# Designing a minibinder for a bacterial SH3 domain-containing protein

The target is a bacterial dipeptidyl-peptidase SH3 domain-containing protein from Erythrobacteraceae.

Target sequence, possibly a single domain: MPAEPLRLTGAVDRPVPGTLPLRGDLAHIALARTHLVQNYVAPLPGAVGARPTSLRLQPAEDSPVVAELAPAQPLEILDRAGAWIWVCLGPQGPSGYVPASALA

Starting binder: LRRYRLSRAALLAVLDKYAELRRQYGDPEEAARQAAAWFFRTHPVAERDRELADAQLLTAFYQYERYGGDKDRVVAYFNRPPQ

Backbone model:
């Protein structure tokens, strides 16, 4: 269920990390009317490469895993963090990091 | 990766316009719509950046209300380093 639209004079929602394409500084543009951040990003279409990969909460090999992603699975690319790419499965999440080498 | 950032001058100008319209309409949502419309008539923005610019305008108006009309705090918000 999408969050209630942001009111200019109301409180803001702070969801559990990884459930939406939302970080402290950056969010998917689809969240602009429901979640407040410094910057929004227009996603690029992408897909998982030939091998399955884990979607991780943090850009690190020892990070908790949000989901397992199948080969060729469509996704949206939001940002690069070194060898890691911040992605989401859709504008309503989930979101997380995958190695850049794991993408098609 | 496509992002957009208002210049400081553009940000201050649109906040002044928002404040004017906020007094006129009394409704922050209508003031925001009208200030954004004014901004796009008066400040060229590439078509590919329009949605991102609109989102940043909304954030600016929200922070303006949150900070009690303190434009300097809105500017500082946008200058915060990424986390």
């Amino acid at each position: 269920m999408p969050a209630e639209p942001l009111r200019l004079t109301g409180a803001v929602d702070r969801p559990v990390p990884g459930t939406l394409p939302l970080r402290g500084d950056l969010a998917h543009i689809a969240l602009a009317r429901t979640h407040l951040v410094q910057n929004y990003v227009a996603p690029l279409p992408g897909a998982v490469g030939a091998r399955p990969t884990s979607l991780r909460l943090q850009p690190a090999e020892d990070s908790p895993v949000v989901a397992e992603l199948a080969p060729a699975q469509p996704l949206e690319i939001l940002d690069r963090a070194g060898a890691w790419i911040w992605v989401c499965l859709g504008p309503q999440g989930p979101s997380g990091y995958v190695p850049a080498s794991a993408l098609a | 990766l496509r992002r957009y950032r208002l210049s400081r001058a553009a940000l201050l100008a649109v906040l002044d316009k928002y404040a004017e319209l906020r007094r006129q309409y009394g409704d922050p949502e209508e003031a925001a719509r009208q200030a954004a419309a004014w901004f796009f008539r008066t400040h060229p923005v590439a078509e590919r950046d329009r949605e991102l610019a609109d989102a940043q305008l909304l954030t600016a108006f929200y922070q303006y209300e949150r900070y009690g009309g303190d434009k300097d705090r809105v500017v500082a918000y946008f200058n915060r380093p990424p986390q």

All structures and outcomes described here are computed predictions, not measurements.

## 1. Leu1Tyr and Glu29Phe

Binder Leu1, in the N-terminal loop, rests against target Ile77, Leu78 and Asp79. Binder Glu29, in helix 2, touches target Leu8 and hydrogen-bonds to its backbone. The mutant's affinity is estimated to be close to that of the parent (the best design so far), which is retained.

Tyr1 adds target Val41, Pro43 and a hydrogen bond to the Arg80 backbone, while Phe29 makes no lasting contact. Gain and loss may cancel, or neither may matter much.

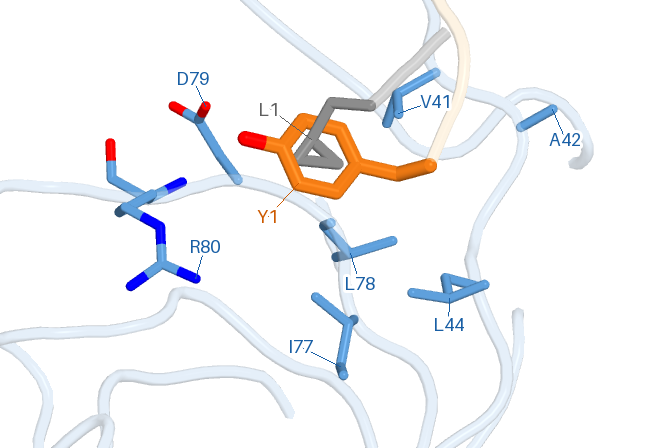
Leu1Tyr beside target Val41, Ile77 and Arg80, with the old side chain gray, the new one orange and target residues blue. These views use one predicted model apiece and draw its polar contacts as dashes; the discussion ignores those that don't recur across predictions.

## 2. Gln56Arg and Leu58Phe

In binder helix 3, Gln56 grazes target Gln38 and Asn39, while Leu58 meets target Leu8 and Arg33. Predicted binding improves, and this mutant becomes the parent.

Arg56 hydrogen-bonds to target Asn39 and the Gln38 backbone, although binder Arg5 loses its bond to Asn39. Phe58 lies against target Leu6 and Leu8. A long donor plausibly suits the polar site and a ring the leucines, but their contributions cannot be separated.

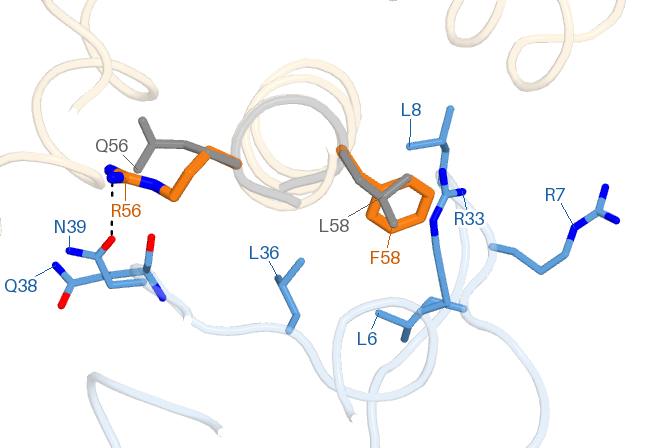
Gln56Arg and Leu58Phe with target Leu6, Leu8, Gln38 and Asn39.

## 3. Arg2Leu and Tyr62Glu

Binder loop residue Arg2 pairs backbone to backbone with target Ala42. Tyr62, in helix 3, contacts target Arg7, Leu8, Val12 and Leu36 and hydrogen-bonds to the Gly10 backbone. The computed verdict is detrimental, so the parent stands.

Leu2 preserves the pairing, but Glu62 reaches only target Leu36. Placing a carboxylate in a largely nonpolar site is the likelier cost.

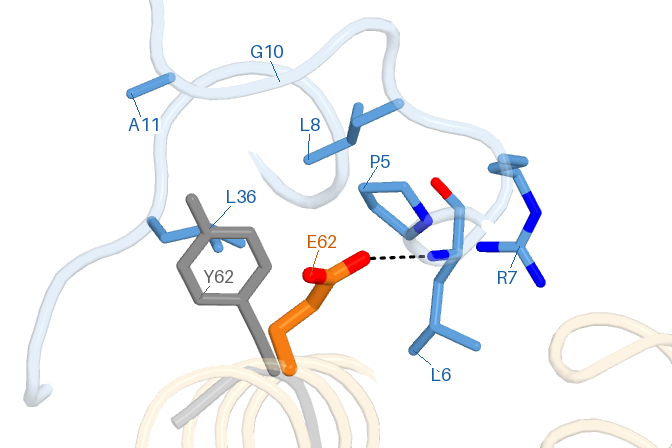
Tyr62Glu with target Leu8, Gly10 and Leu36.

## 4. Arg56Asn and Thr59Trp

Binder Arg56 bonds to target Gln38 and Asn39. A helical turn away, Thr59 touches target Leu36 and hydrogen-bonds to the Val37 backbone. These substitutions are predicted to make a far poorer binder than the parent and are dropped.

No reliable binding arrangement emerges, so the new contacts are unknown. Asparagine may be too short, or tryptophan too bulky.

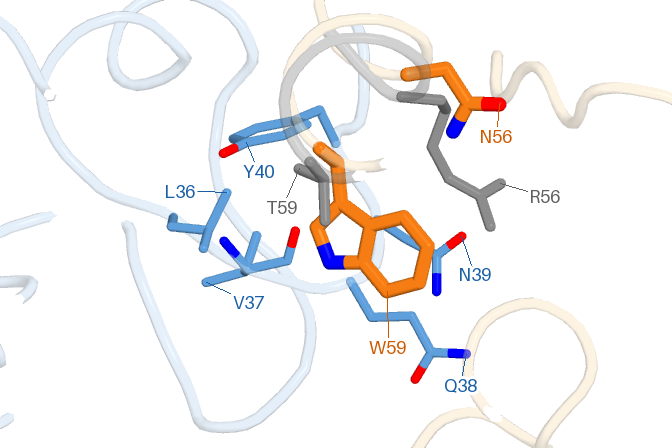
Arg56Asn and Thr59Trp with target Leu36, Val37, Gln38 and Asn39.

## 5. Arg3Phe and Phe58Met

Binder loop residue Arg3 forms a salt bridge with target Asp79 and touches Leu26 and Val41, near the like-charged Arg23. Binder Phe58 covers target Leu6 and Leu8. The mutant is expected to bind less avidly than the parent, which stays.

Phe3 keeps the nonpolar contacts without the salt bridge, and Met58 only brushes target Leu8. Either loss could outweigh any relief of charge repulsion.

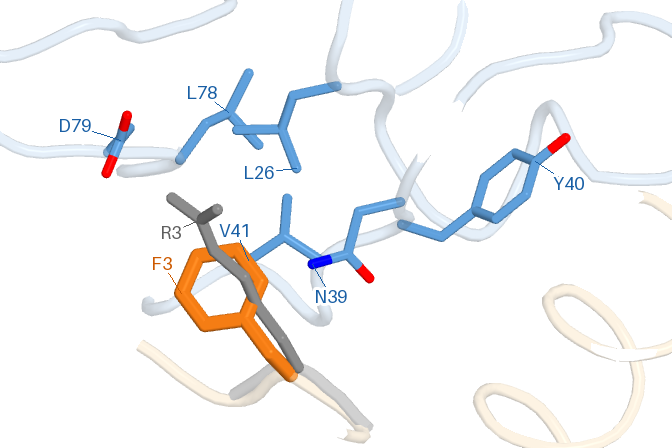
Arg3Phe with target Leu26, Val41 and Asp79.

## 6. Phe58Trp and Thr59Met

In binder helix 3, Phe58 contacts target Leu6 and Leu8, and Thr59 engages target Leu36 and the Val37 backbone. Estimated affinity is far below the parent's, and neither substitution is kept.

Trp58 trades target Leu6 for Arg33. Met59 touches target Leu36 and Val37 but lacks the hydrogen bond. The missing hydroxyl, an oversized ring or both may be responsible.

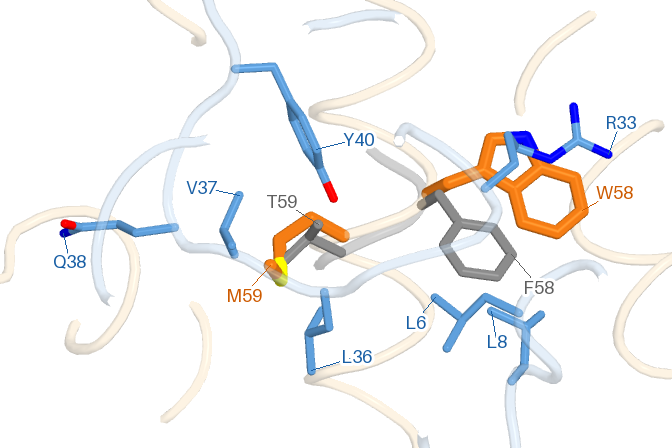
Phe58Trp and Thr59Met with target Leu8, Arg33, Leu36 and Val37.

## 7. Gln63His and Tyr77Ala

Binder Gln63, in helix 3, skims target Leu36. Binder Tyr77, in helix 4, lies against target Gln38, each side chain hydrogen-bonding to the other's backbone. Modelled binding deteriorates, and the parent remains.

His63 stays marginal, Ala77 loses the bonds to target Gln38, and binder Arg80 loses its own as well. Dismantling this network probably explains the decline.

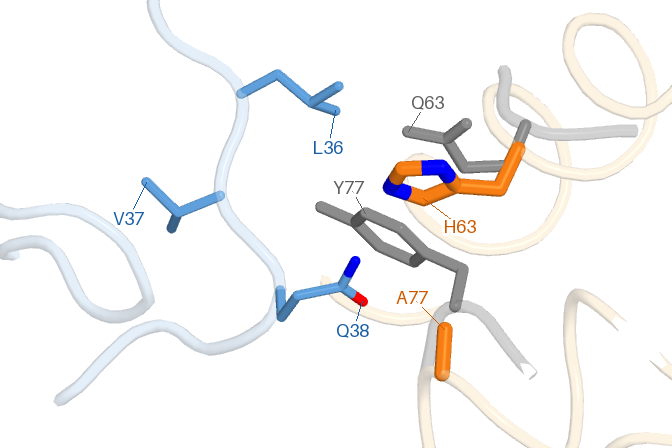
Gln63His and Tyr77Ala with target Leu36, Val37 and Gln38.

## 8. Leu1Gln and Leu21Ala

Binder Leu1 contacts target Leu44, Ile77, Leu78 and Asp79, whereas Leu21, in helix 1, has no persistent partner on the target. The pair is computed to be strongly beneficial, and the mutant becomes the parent.

Gln1 exchanges target Leu44 and Asp79 for Val41 and Pro43, while Ala21 stays off the interface. Binder Pro28 and Phe58 gain contact with target Leu8 and Arg7, respectively. These modest shifts do not explain so large a gain, and neither substitution can be credited alone.

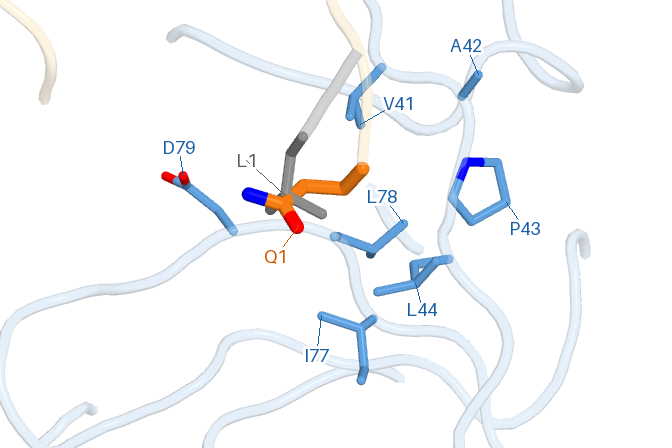
Leu1Gln with target Val41, Pro43, Ile77 and Leu78.

## 9. Glu29Phe and Arg56Thr

Binder Glu29 bonds to the target's Leu8 backbone, and Arg56 to its Gln38 and Asn39. The substitutions are predicted to leave a much poorer binder and are discarded.

The mutant cannot be placed on the target with confidence. Because Glu29Phe is tolerated in mutant 1, albeit in another background, suspicion falls on Thr56, which is short and less suited to a helix.

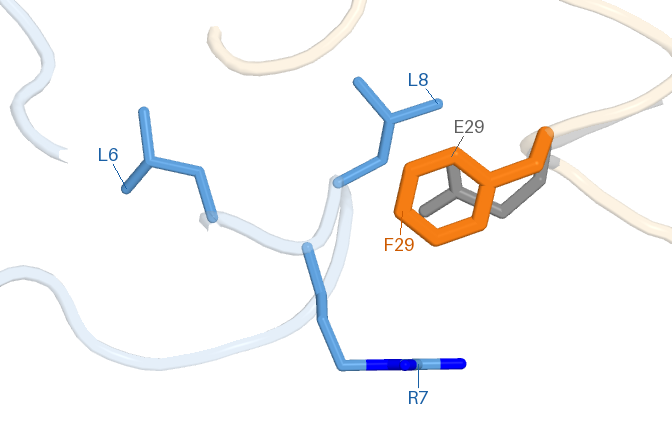
Glu29Phe, laid onto the parent's pose, with target Leu6, Arg7 and Leu8.

## 10. Glu65Phe and Phe78Ile

Binder Glu65, in helix 3, touches target Thr9, and Phe78, in helix 4, grazes target Gln38. The mutant is expected to bind less avidly, so the parent is kept.

Phe65 finds no stable contact, Ile78 remains peripheral, and binder Tyr77 loses its backbone's bond to target Gln38. These losses may outweigh a new salt bridge between binder Asp54 and target Arg33.

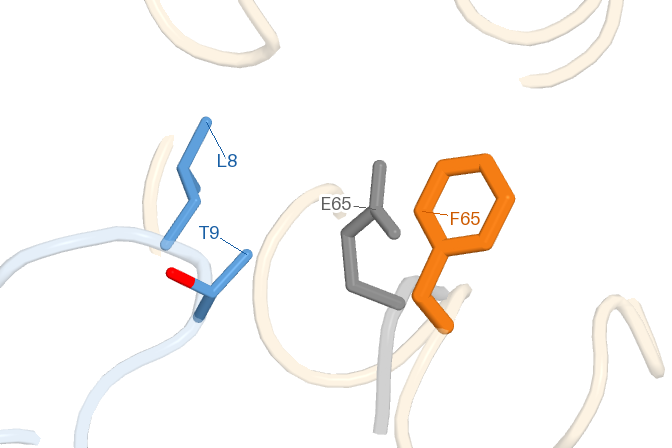
Glu65Phe with target Leu8 and Thr9.

## 11. Glu29Asp and Pro82Ala

Binder Glu29 reaches the target's Leu8 backbone, while Pro82, in the C-terminal loop, brushes target Asp25. Affinity is estimated to be lower than that of the parent, which stands.

The shorter Asp29 loses the hydrogen bond, and Ala82 stays marginal. Mutant 1 loses the same bond without a net penalty, so the contacts offer no clear explanation.

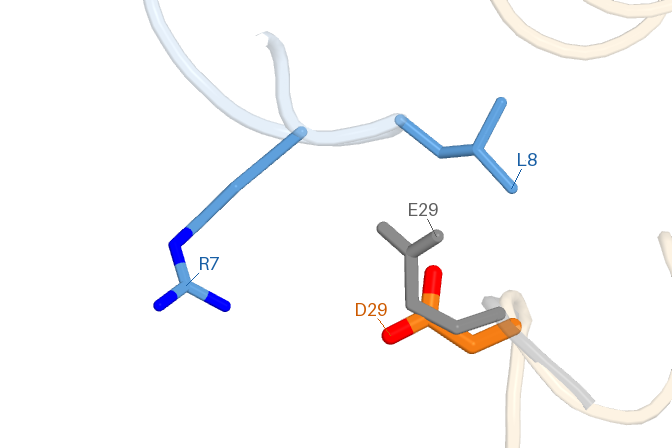
Glu29Asp with target Arg7 and Leu8.

## 12. Arg2Phe and Tyr62Phe

Binder Arg2 pairs with target Ala42. Binder Tyr62 sits among target Leu8, Val12 and Leu36, bonded to the Gly10 backbone. Predicted binding deteriorates sharply, and the mutant is set aside.

Phe62 keeps the nonpolar contacts but cannot bond to target Gly10, suggesting that the hydroxyl matters. Phe2 may share the blame, since it retains the backbone bond but no longer rests against target Ala42.

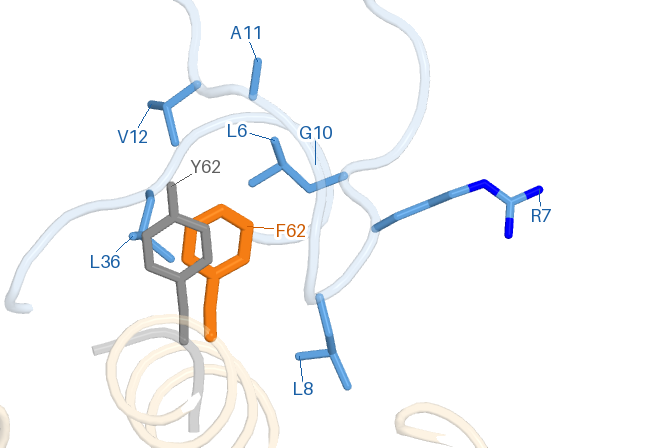
Tyr62Phe with target Leu8, Gly10, Val12 and Leu36.

## 13. Glu29Ala and Glu51Arg

Binder Glu29 bonds to target Leu8, and Glu51, in helix 3, leans on target Ile29. The computed verdict is inconsequential, leaving the parent in place.

Ala29 gives up its hydrogen bond, while Arg51 gains one to the target's Ile29 backbone and binder Asp54 forms a salt bridge with target Arg33. The Glu29 bond appears either dispensable or replaceable by gains elsewhere.

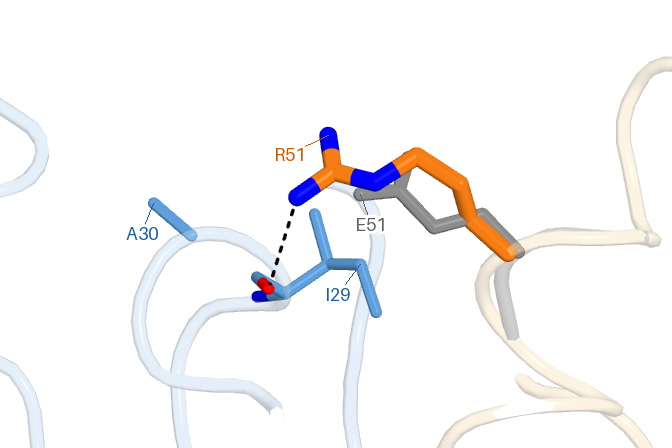
Glu51Arg with target Ile29 and Ala30.

## 14. Tyr62Val and Tyr77Glu

Binder Tyr62 engages target Leu8, Gly10, Val12 and Leu36, while Tyr77 holds target Gln38. The substitutions are predicted to yield a far poorer binder and are not kept.

Val62 retains only target Leu8 and Leu36, and Glu77 scarcely reaches target Gln38. Losing rings and hydrogen bonds at both sites is the probable cause, consistent with mutants 3, 7 and 12.

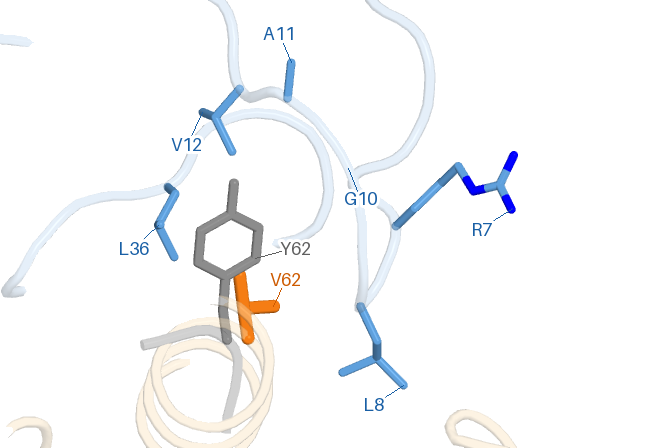
Tyr62Val with target Leu8, Gly10, Val12 and Leu36.

## 15. Gln1Met and Thr59Glu

Binder Gln1 touches target Val41, Pro43, Ile77 and Leu78, and binder Thr59 bonds to the target's Val37 backbone beside Leu36. The mutant is expected to bind far less avidly than the parent, which is retained.

Met1 keeps its predecessor's contacts and adds target Asp79. Glu59 loses the hydrogen bond and sets a charge against target Leu36, making it the likelier culprit, though its effect is not isolated.

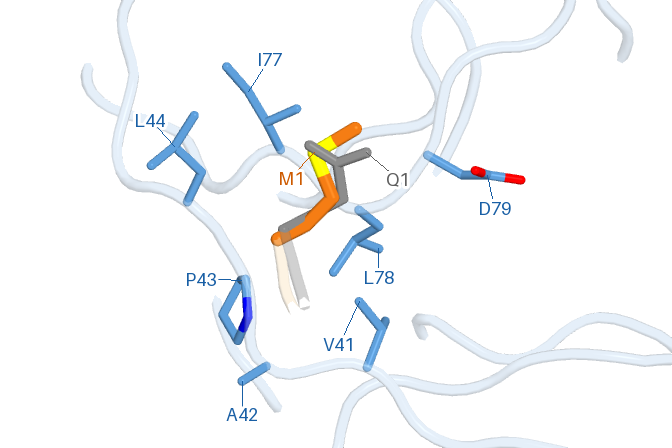
Gln1Met with target Val41, Pro43, Ile77 and Asp79.

## 16. Glu29Ile and Phe78Asn

Binder Glu29 bonds to target Leu8, and Phe78 lightly contacts target Gln38. Estimated affinity is lower than the parent's, and both substitutions are dropped.

The binder adopts a different pose, with Ile29 against target Thr34, His35 and Leu36 and Asn78 lacking any lasting contact. This rearrangement prevents a simple local explanation.

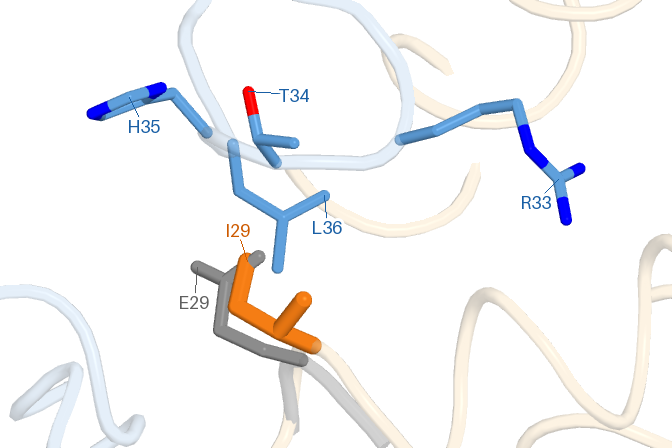
Glu29Ile, with the parent laid onto the new pose, beside target Thr34, His35 and Leu36.

## What the target wants from a binder

The best design is mutant 8, which carries Leu1Gln, Leu21Ala, Gln56Arg and Leu58Phe. Its modelled interface is confident, and it is predicted to bind far better than the starting design.

Final binder: QRRYRLSRAALLAVLDKYAEARRQYGDPEEAARQAAAWFFRTHPVAERDRELADARLFTAFYQYERYGGDKDRVVAYFNRPPQ

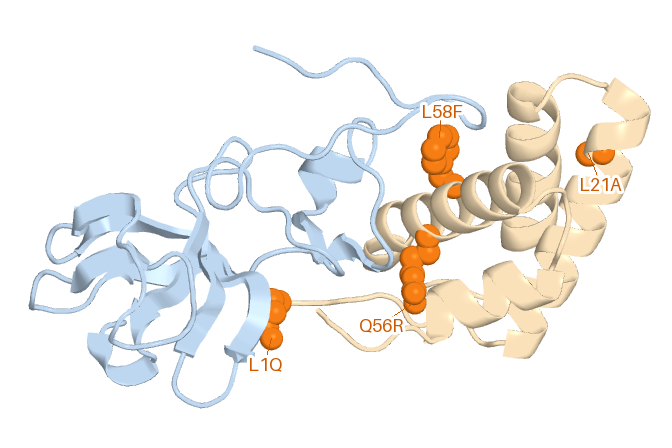
The final complex, with the target pale blue, the binder pale orange and side chains that differ from the start as orange spheres.

The predictions favor nonpolar contact combined with hydrogen bonds to the target's backbone, although paired substitutions make each residue's role an inference. Binder helix 3 carries most of the interface. It does best with a long donor, Arg56, at target Gln38 and Asn39, and a medium-sized ring, Phe58, over target Leu6 and Leu8. It also favors the small hydroxyl-bearing Thr59 at target Val37, and Tyr62, whose ring fills a nonpolar site while its hydroxyl reaches target Gly10.

Elsewhere, the predictions favor binder Tyr77 at target Gln38, binder Arg3 at target Asp79, and Gln1 together with Ala21. The backbone of binder residue 2 pairs with target Ala42, while binder positions 29 and 51 tolerate some changes.

The predictions disfavor mutants that shorten binder Arg56, replace Thr59 with a larger or charged residue, or remove Tyr62 or Tyr77. Added hydrophobic contact does not appear to compensate for the hydrogen bonds these residues supply.